# Fitting a nanobody to a HipA N-terminal domain

A protein surface built from loops and helices poses a problem of mixed chemistry. A binder must cover nonpolar groups closely enough to displace water, yet supply a partner for the polar groups it buries along the way. Here the surface belonged to a HipA N-terminal domain-containing protein from Burkholderiaceae, and the binder was a nanobody of 125 residues. All structures and all effects of mutation were computed, and none was measured.

Target sequence: MAERVLVASINGAPVGELHEASDAWSFRYDAAWLGDPHAFALSPALPLQPGALADGSTLRPVQWYFDNLLPEDGQRALLARDASIRNEADAFALLAHYGAESAGSLTLLPPGRGPATA

Starting nanobody: QVQLVETGGGLVQAGGSLRLSCAASGRTLSNYNIAWFRQAPGTEREFVALINRRGHTAYADSVKGRFVISRDNDKNMAYLQMNSLKSEDTAIYYCGALREIPGDVEELERNVDYWGQGTQVTVSS

Modelled complex:
């Protein structure tokens, strides 16, 4: 299967879905999030809109935003090694492995993995 | 409002270098992504380079490896270092400030909120 998916949530509330296929990233805000009058964009680079925000071959605003959540340089290499991820440049794999522990209130989890399962 | 002024253009021999500057006033550039475009006579304006708010960069294929975009938010400036210049680089160069970057480069120009007046770069053989 060529597509990878992570659900983005803020404080447990779903915000949207991050998709990657063939090195093309896209992000779609959850419809409930878009309808919430208190909702906000994750970044000015990812404006609130009903359609997918899709990367192109040259401009990659989706990938750039999510990659920026990860450490750089030597710390990134250590995270990749600790996760047994062969390619430390594979930001999606790193986010999938570490997404429950991302900085701030934002989490990235595989589909069907809610914040609480008690 | 943001006002943008490009400087640093001029005449240069092929193989030479120029550094363009884009100075902003009115508001800080720290909240904007910055792109450079160029337009030769009789052609459409084309994308050259972009730097987002966090420092990620993108380049047109025709300039990759020769041009370097950068920004200095403390000085409210953006720069385009142009090396190994060729005659086909001759154009008016424009900086633009934008809040939203589309994924499709063909849509980028429409997303520019503020434009500079342009600076001429002429590369002689």

Residues are numbered sequentially along each chain, without an antibody numbering scheme. Target residues are always identified as such, and all others belong to the nanobody, whose binding loops are CDR1, CDR2 and CDR3. At each step, a script mutated the best design so far, called the incumbent.

## The surface around target Thr58 and Leu59

Step 1 combined A58G in CDR2 with D104T in CDR3. The starting design had no reliable pose, so neither old residue had contacts to describe. In the double variant, predicted recognition of the target was better, and it became the incumbent. Gly58 lay lightly against target Thr58, and Thr104 against target Leu59. Removing a methyl group may have made room, or removing a charge may have eased the approach to a leucine.

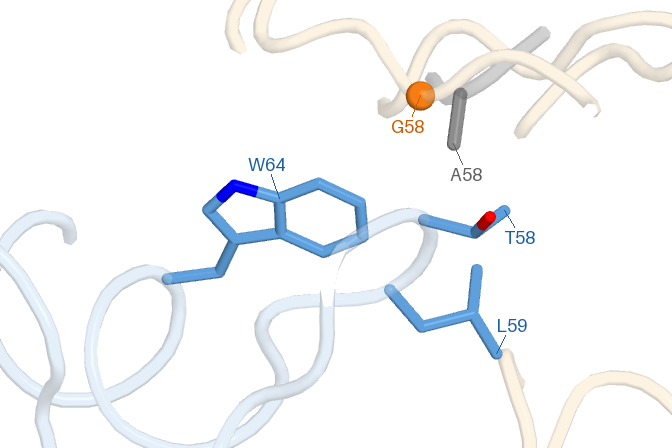
A58G is shown near target Thr58, Leu59 and Trp64, with the old side chain gray, the new one orange and target residues blue. Here and below, any dashes link polar atoms that lie close in one sampled model; the text follows the consensus of the predictions, so the two can differ.

Step 2 made I101L and L108I in CDR3. Ile101 had packed against target Leu59 and Trp64, and Leu108 against target Leu59. With these mutations, predicted binding went up, and both were carried forward. Leu101 rested on target Trp64, while Ile108 stayed on target Leu59. The exchanges preserved size and hydrophobicity, so a subtler fit may have been responsible, although no new contact explained the gain.

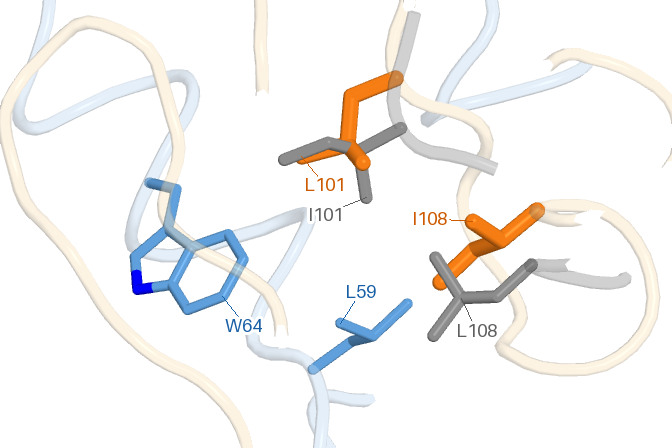
I101L and L108I are shown with target Leu59 and Trp64.

Step 3 paired Y59T in CDR2 with V105D in CDR3. Tyr59 had formed a backbone hydrogen bond to target Thr58, and Val105 had packed against target Thr58 and Leu59. The variant was expected to bind far more weakly than the incumbent and was set aside. It had no dependable pose. Stripping water from a carboxylate to press it against a leucine is costly, which made Asp105 a plausible cause, though Thr59 could have contributed.

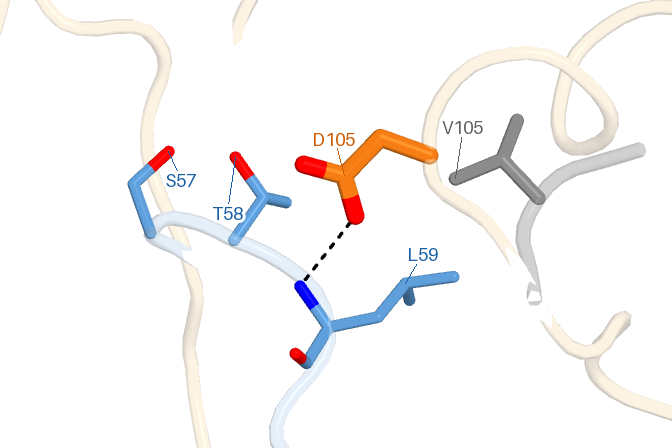
V105D is shown beside target Ser57, Thr58 and Leu59.

Step 4 changed the same tyrosine alone, by Y59E. Predicted binding improved, and this variant took over as incumbent. Glu59 kept the backbone hydrogen bond to target Thr58, and framework Asp61 gained a hydrogen bond to target Ser57. A slimmer, more flexible side chain may have let this stretch of the nanobody settle against the target loop.

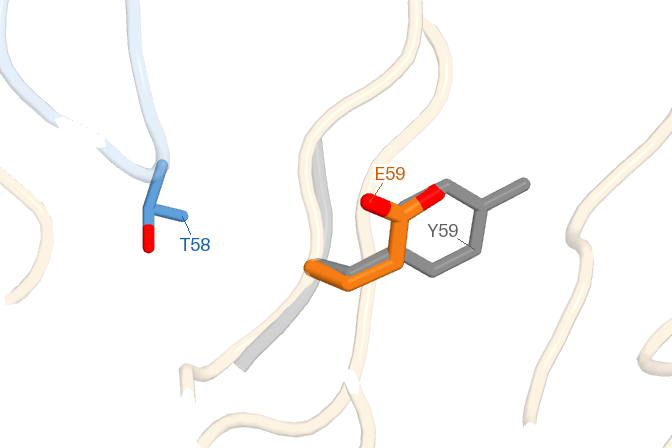
Y59E is shown next to target Thr58.

## Around target Trp64

Step 5 brought together L50F, P102V and I108S. Leu50 in CDR2 had packed on target Trp64, Pro102 had grazed target Ala45 and Leu59, and Ile108 had packed on that same leucine. Modelled recognition was much poorer, and the incumbent stayed. No consistent pose emerged. Phenylalanine may have crowded the tryptophan, and serine offered little nonpolar surface to the leucine, but the three effects could not be separated.

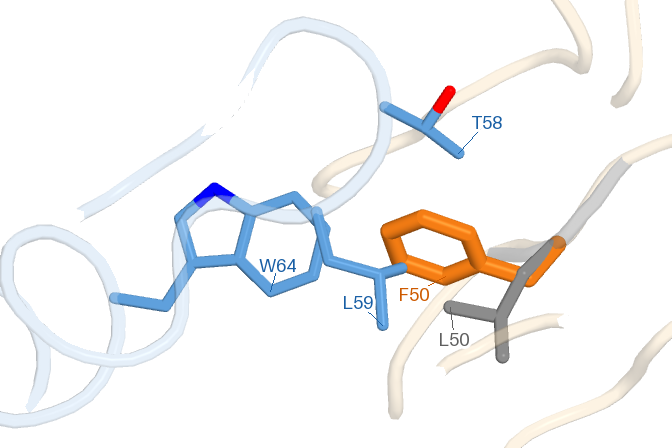
L50F is shown near target Thr58, Leu59 and Trp64, with the variant laid onto the earlier design's pose.

Step 6 applied G58S and P102A. Gly58 had only brushed target Thr58, and Pro102 had been just as lightly engaged with target Ala45 and Leu59. Predicted binding went down sharply, and neither mutation was kept. The complex no longer took a definite form. Such slight contacts did not explain so large a loss, but glycine permits close approaches and proline restrains a loop, and either property may have mattered.

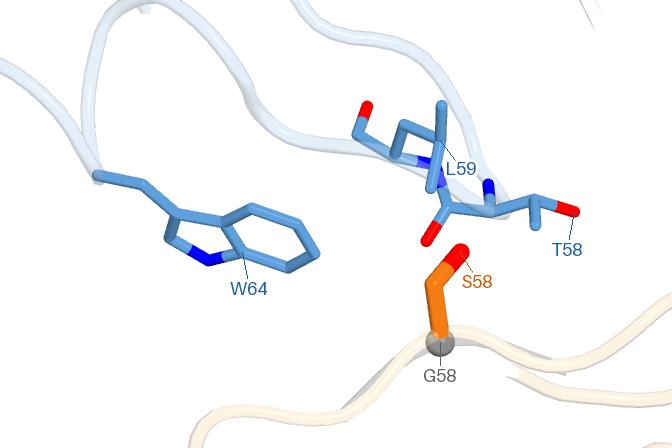
G58S is superimposed on the earlier design's pose, near target Thr58, Leu59 and Trp64.

## Target Asn68 to Glu72 and the neighbouring loops

Step 7 made R54Y, G58Q and T104M. Arg54 in CDR2 had hydrogen-bonded to the backbone of target Asn68, Leu70 and Pro71 and to the Asn68 side chain. It had also packed against target Asn68 and Glu72 and formed a salt bridge with the latter, despite the like charge of target Arg76 nearby. Gly58 and Thr104 had made only glancing contacts with target Thr58 and Leu59, respectively. One would have expected far weaker binding from this variant, which was dropped. It could not be placed reliably. Tyrosine lacks arginine's charge and multiple hydrogen-bond donors, a likely liability, although the other mutations clouded the comparison.

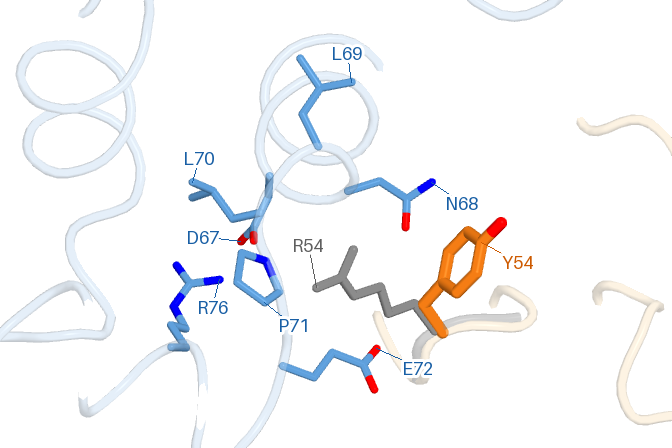
R54Y is laid onto the earlier design's pose, beside target Asp67 through Glu72 and Arg76.

Step 8 combined N52G and R54W in CDR2. Asn52 had just reached target Trp64, while Arg54 had held its polar network. Computed binding worsened greatly, leaving the incumbent in place. The pose was again uncertain. A bulky, neutral indole could not replace the salt bridge, and glycine may also have loosened the loop.

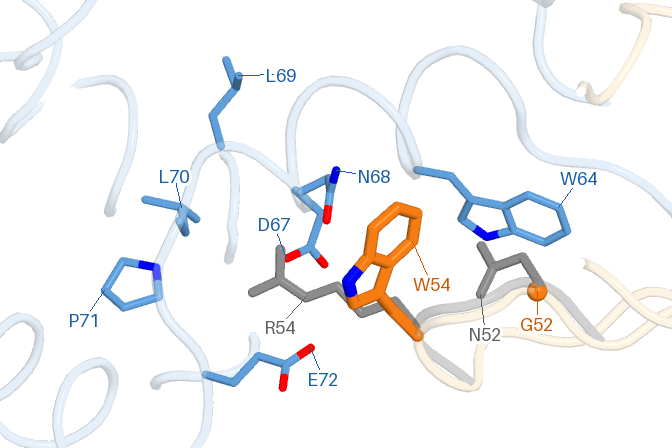
R54W and N52G are overlaid on the earlier design's pose, with target Trp64 and Asp67 through Glu72.

Step 9 introduced G103S and V105W in CDR3. Gly103 had skimmed target Ala45, Leu59 and Pro61, and Val105 had rested on target Thr58 and Leu59. In this variant, predicted recognition was far poorer, and it was discarded. No stable arrangement was found. Tryptophan may have been too large for the space that valine occupied, though the serine was not tested separately.

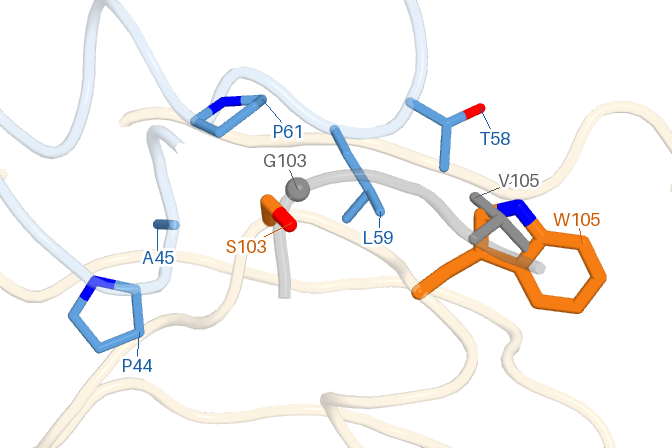
V105W and G103S are shown among target Pro44, Ala45, Thr58, Leu59 and Pro61.

Step 10 made R54N alone, at the residue spanning target Asn68 to Glu72. Predicted binding went down, and arginine was retained. Asn54 still packed on target Asn68 and hydrogen-bonded to it, but the backbone hydrogen bonds and the salt bridge had gone. The short amide apparently preserved enough to hold a pose, while lacking the reach and charge for the rest.

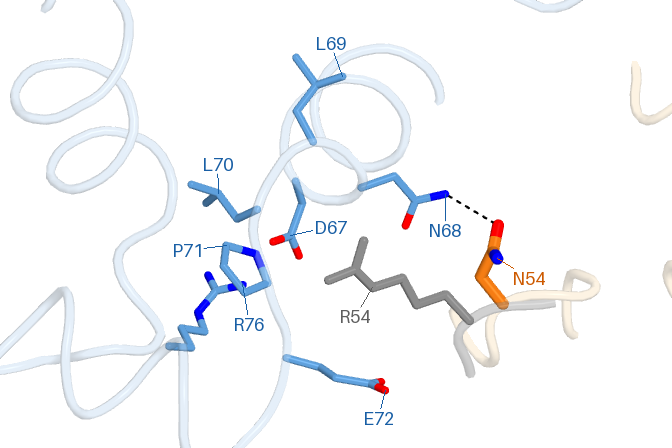
R54N is shown with target Asp67 through Glu72 and Arg76.

Step 11 joined the reversion E59Y to V105P. Glu59 had bonded through the backbone to target Thr58, and Val105 had packed on target Thr58 and Leu59. The variant was expected to bind much less tightly, and the incumbent stood. Both new residues kept those contacts, but the bond from Asp61 to target Ser57 disappeared, undoing the gain of step 4. The contacts did not account for the full size of the loss; proline may have added strain in CDR3.

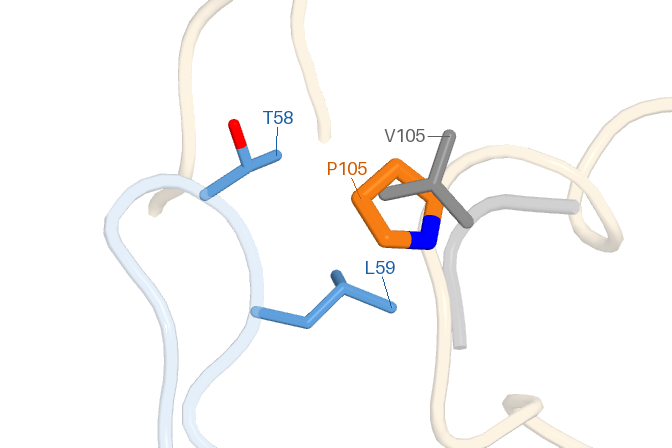
V105P is shown against target Thr58 and Leu59.

Step 12 paired R54Y with T57S. Arg54 had made its salt bridge and hydrogen bonds, and Thr57 in CDR2 had lightly touched target Thr58 and Trp64. Modelled binding worsened severely, and the pair was rejected. No trustworthy pose remained. Since T57S removed only a methyl group, the loss of arginine was the likelier cause.

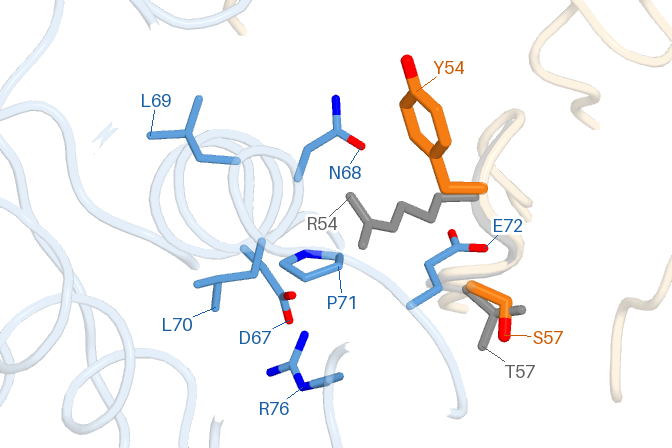
R54Y and T57S are placed on the earlier design's pose, with target Asp67 through Glu72 and Arg76.

## Both sides of the site, from target Pro44 to Glu72

Step 13 made N31L, N52T and P102Y. Asn31 in CDR1 had no steady target contact, Asn52 had grazed target Trp64, and Pro102 had grazed target Ala45 and Leu59. Predicted recognition was better, and all three mutations entered the incumbent. Leu31 remained free of steady contacts, but Thr52 packed on target Trp64 and Tyr102 on target Pro44. Leu101 also gained a backbone-to-backbone hydrogen bond with target Ala45. In exchange, Arg54 lost its bonds to the target Asn68 side chain and Pro71 backbone, and Val105 stopped packing on target Thr58. Aromatic rings pack well against proline, so the tyrosine may have helped to seat CDR3, though no mutation was isolated.

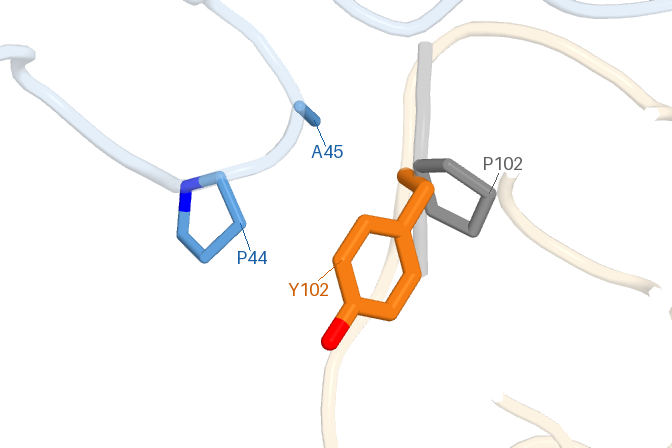
P102Y is shown beside target Pro44 and Ala45.

Step 14 made R54G. In the new incumbent, Arg54 had still bonded to the backbone of target Asn68 and Leu70 and formed the salt bridge with target Glu72. Predicted binding fell steeply, and the mutation was not adopted. With the side chain removed, no clear pose survived, which suggested that the added packing elsewhere could not substitute for this anchor.

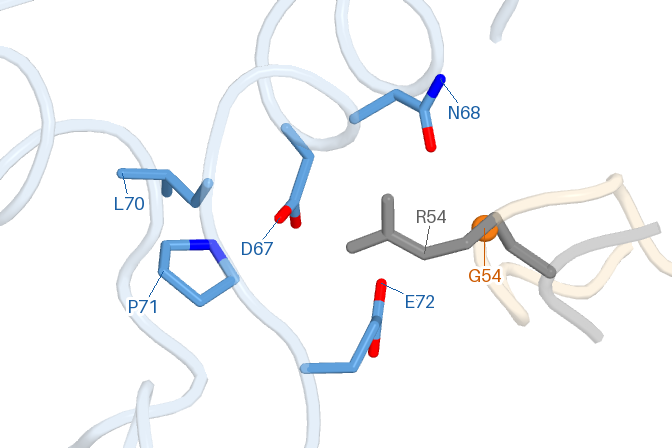
R54G is shown near target Asp67, Asn68, Leu70, Pro71 and Glu72.

Step 15 made R54L, replacing an arginine that had also packed along target Asn68 and Glu72. One would have expected this variant to bind far more weakly, so the incumbent remained. Its placement was unreliable. Leucine supplied hydrocarbon bulk without donors or charge, implying that the polar end of arginine was what this site required.

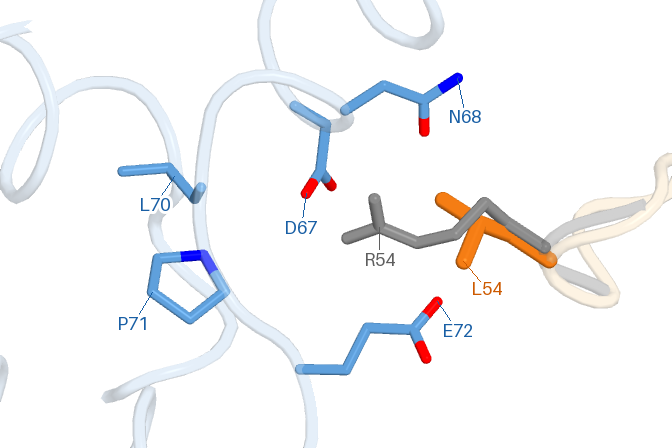
R54L is laid onto the earlier design's pose, near target Asp67, Asn68, Leu70, Pro71 and Glu72.

Step 16 combined G55R in CDR2 with G103N in CDR3. Gly55 had made no steady contact, and Gly103 had skimmed target Ala45, Leu59 and Pro61. Computed binding improved, and the variant became the incumbent. Asn103 packed against target Pro47 and Pro61, and His56 gained a hydrogen bond to target Asp67, although Arg55 itself found no steady partner. Asparagine may have filled a gap between the prolines, while arginine may have adjusted CDR2 indirectly.

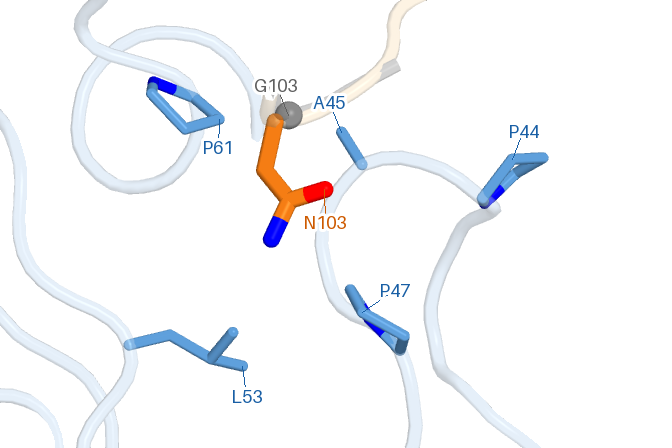
G103N is shown among target Pro44, Ala45, Pro47, Leu53 and Pro61.

Step 17 introduced G58P and T104E. Gly58 had lain lightly against target Thr58 and Trp64, and Thr104 against target Leu59. In this variant, modelled recognition was much poorer, and it was set aside. The pose became indeterminate. Proline may have distorted CDR2, and glutamate restored the negative charge that position 104 had carried in the starting design.

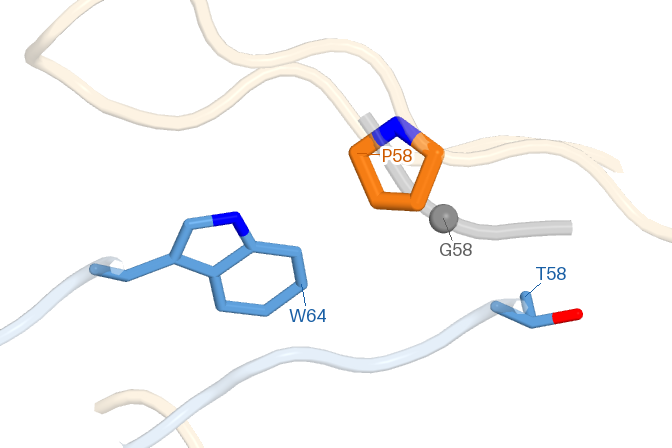
G58P is shown near target Thr58 and Trp64.

Step 18 made E59Q and L101V. Glu59 had formed a backbone hydrogen bond to target Thr58, while Leu101 had bonded to the backbone of target Ala45 and packed on target Trp64. Predicted binding stayed about flat, and the incumbent was kept. Both backbone bonds persisted, and Val101 packed against target Ala45 as well as Trp64. Unless the two effects cancelled, neither the charge at position 59 nor the exact aliphatic shape at 101 was critical.

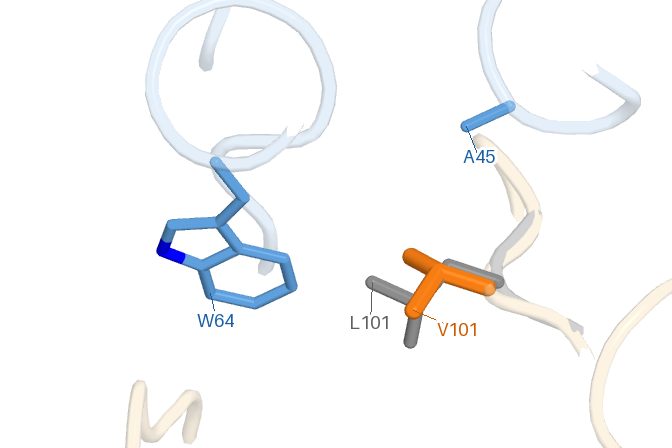
L101V is shown with target Ala45 and Trp64.

## The whole interface

The best design was that of step 16, carrying N31L, N52T, G55R, A58G, Y59E, I101L, P102Y, G103N, D104T and L108I. It had a confidently modelled interface and was predicted to bind far better than the starting nanobody.

Final nanobody: QVQLVETGGGLVQAGGSLRLSCAASGRTLSLYNIAWFRQAPGTEREFVALITRRRHTGEADSVKGRFVISRDNDKNMAYLQMNSLKSEDTAIYYCGALRELYNTVEEIERNVDYWGQGTQVTVSS

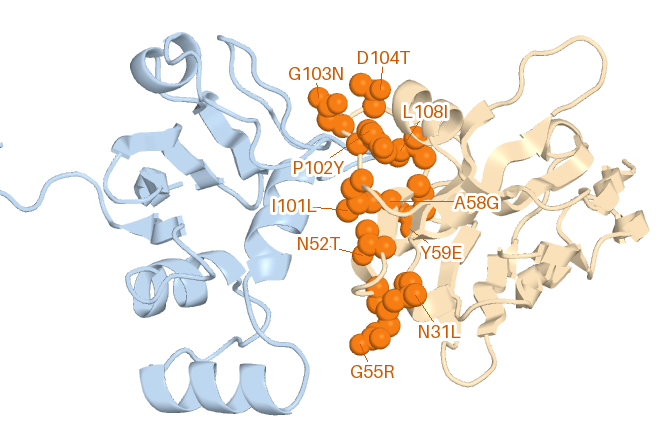
The final complex is shown with the target pale blue, the nanobody pale orange and the side chains that differ from the start as orange spheres.

The predictions most clearly favored arginine at position 54, long enough to reach the backbone of target Asn68 and Leu70 and charged to pair with target Glu72. Asparagine was a partial substitute, whereas glycine and leucine lost the pose, as did variants containing aromatic residues there.

The favored nonpolar contacts came from side chains of modest size: Leu50, Thr52 and Leu101 (or valine) on target Trp64, and Val105 and Ile108 on target Leu59. Tyr102 and Glu100 covered target Pro44, Asn103 met target Pro47 and Pro61, and framework Phe47 packed on target Thr58. Hydrogen bonds ran from His56 to target Asp67, from Leu101 to target Ala45, from position 59 (glutamate or glutamine) to target Thr58, and from framework Asp61 and Lys64 to target Ser57.

More tentatively, because these mutations came in combinations, the predictions favored keeping glycine at 58 and avoiding acidic residues at 104 and 105, aromatic bulk at 50 and 105, proline at 105 and a small polar residue at 108.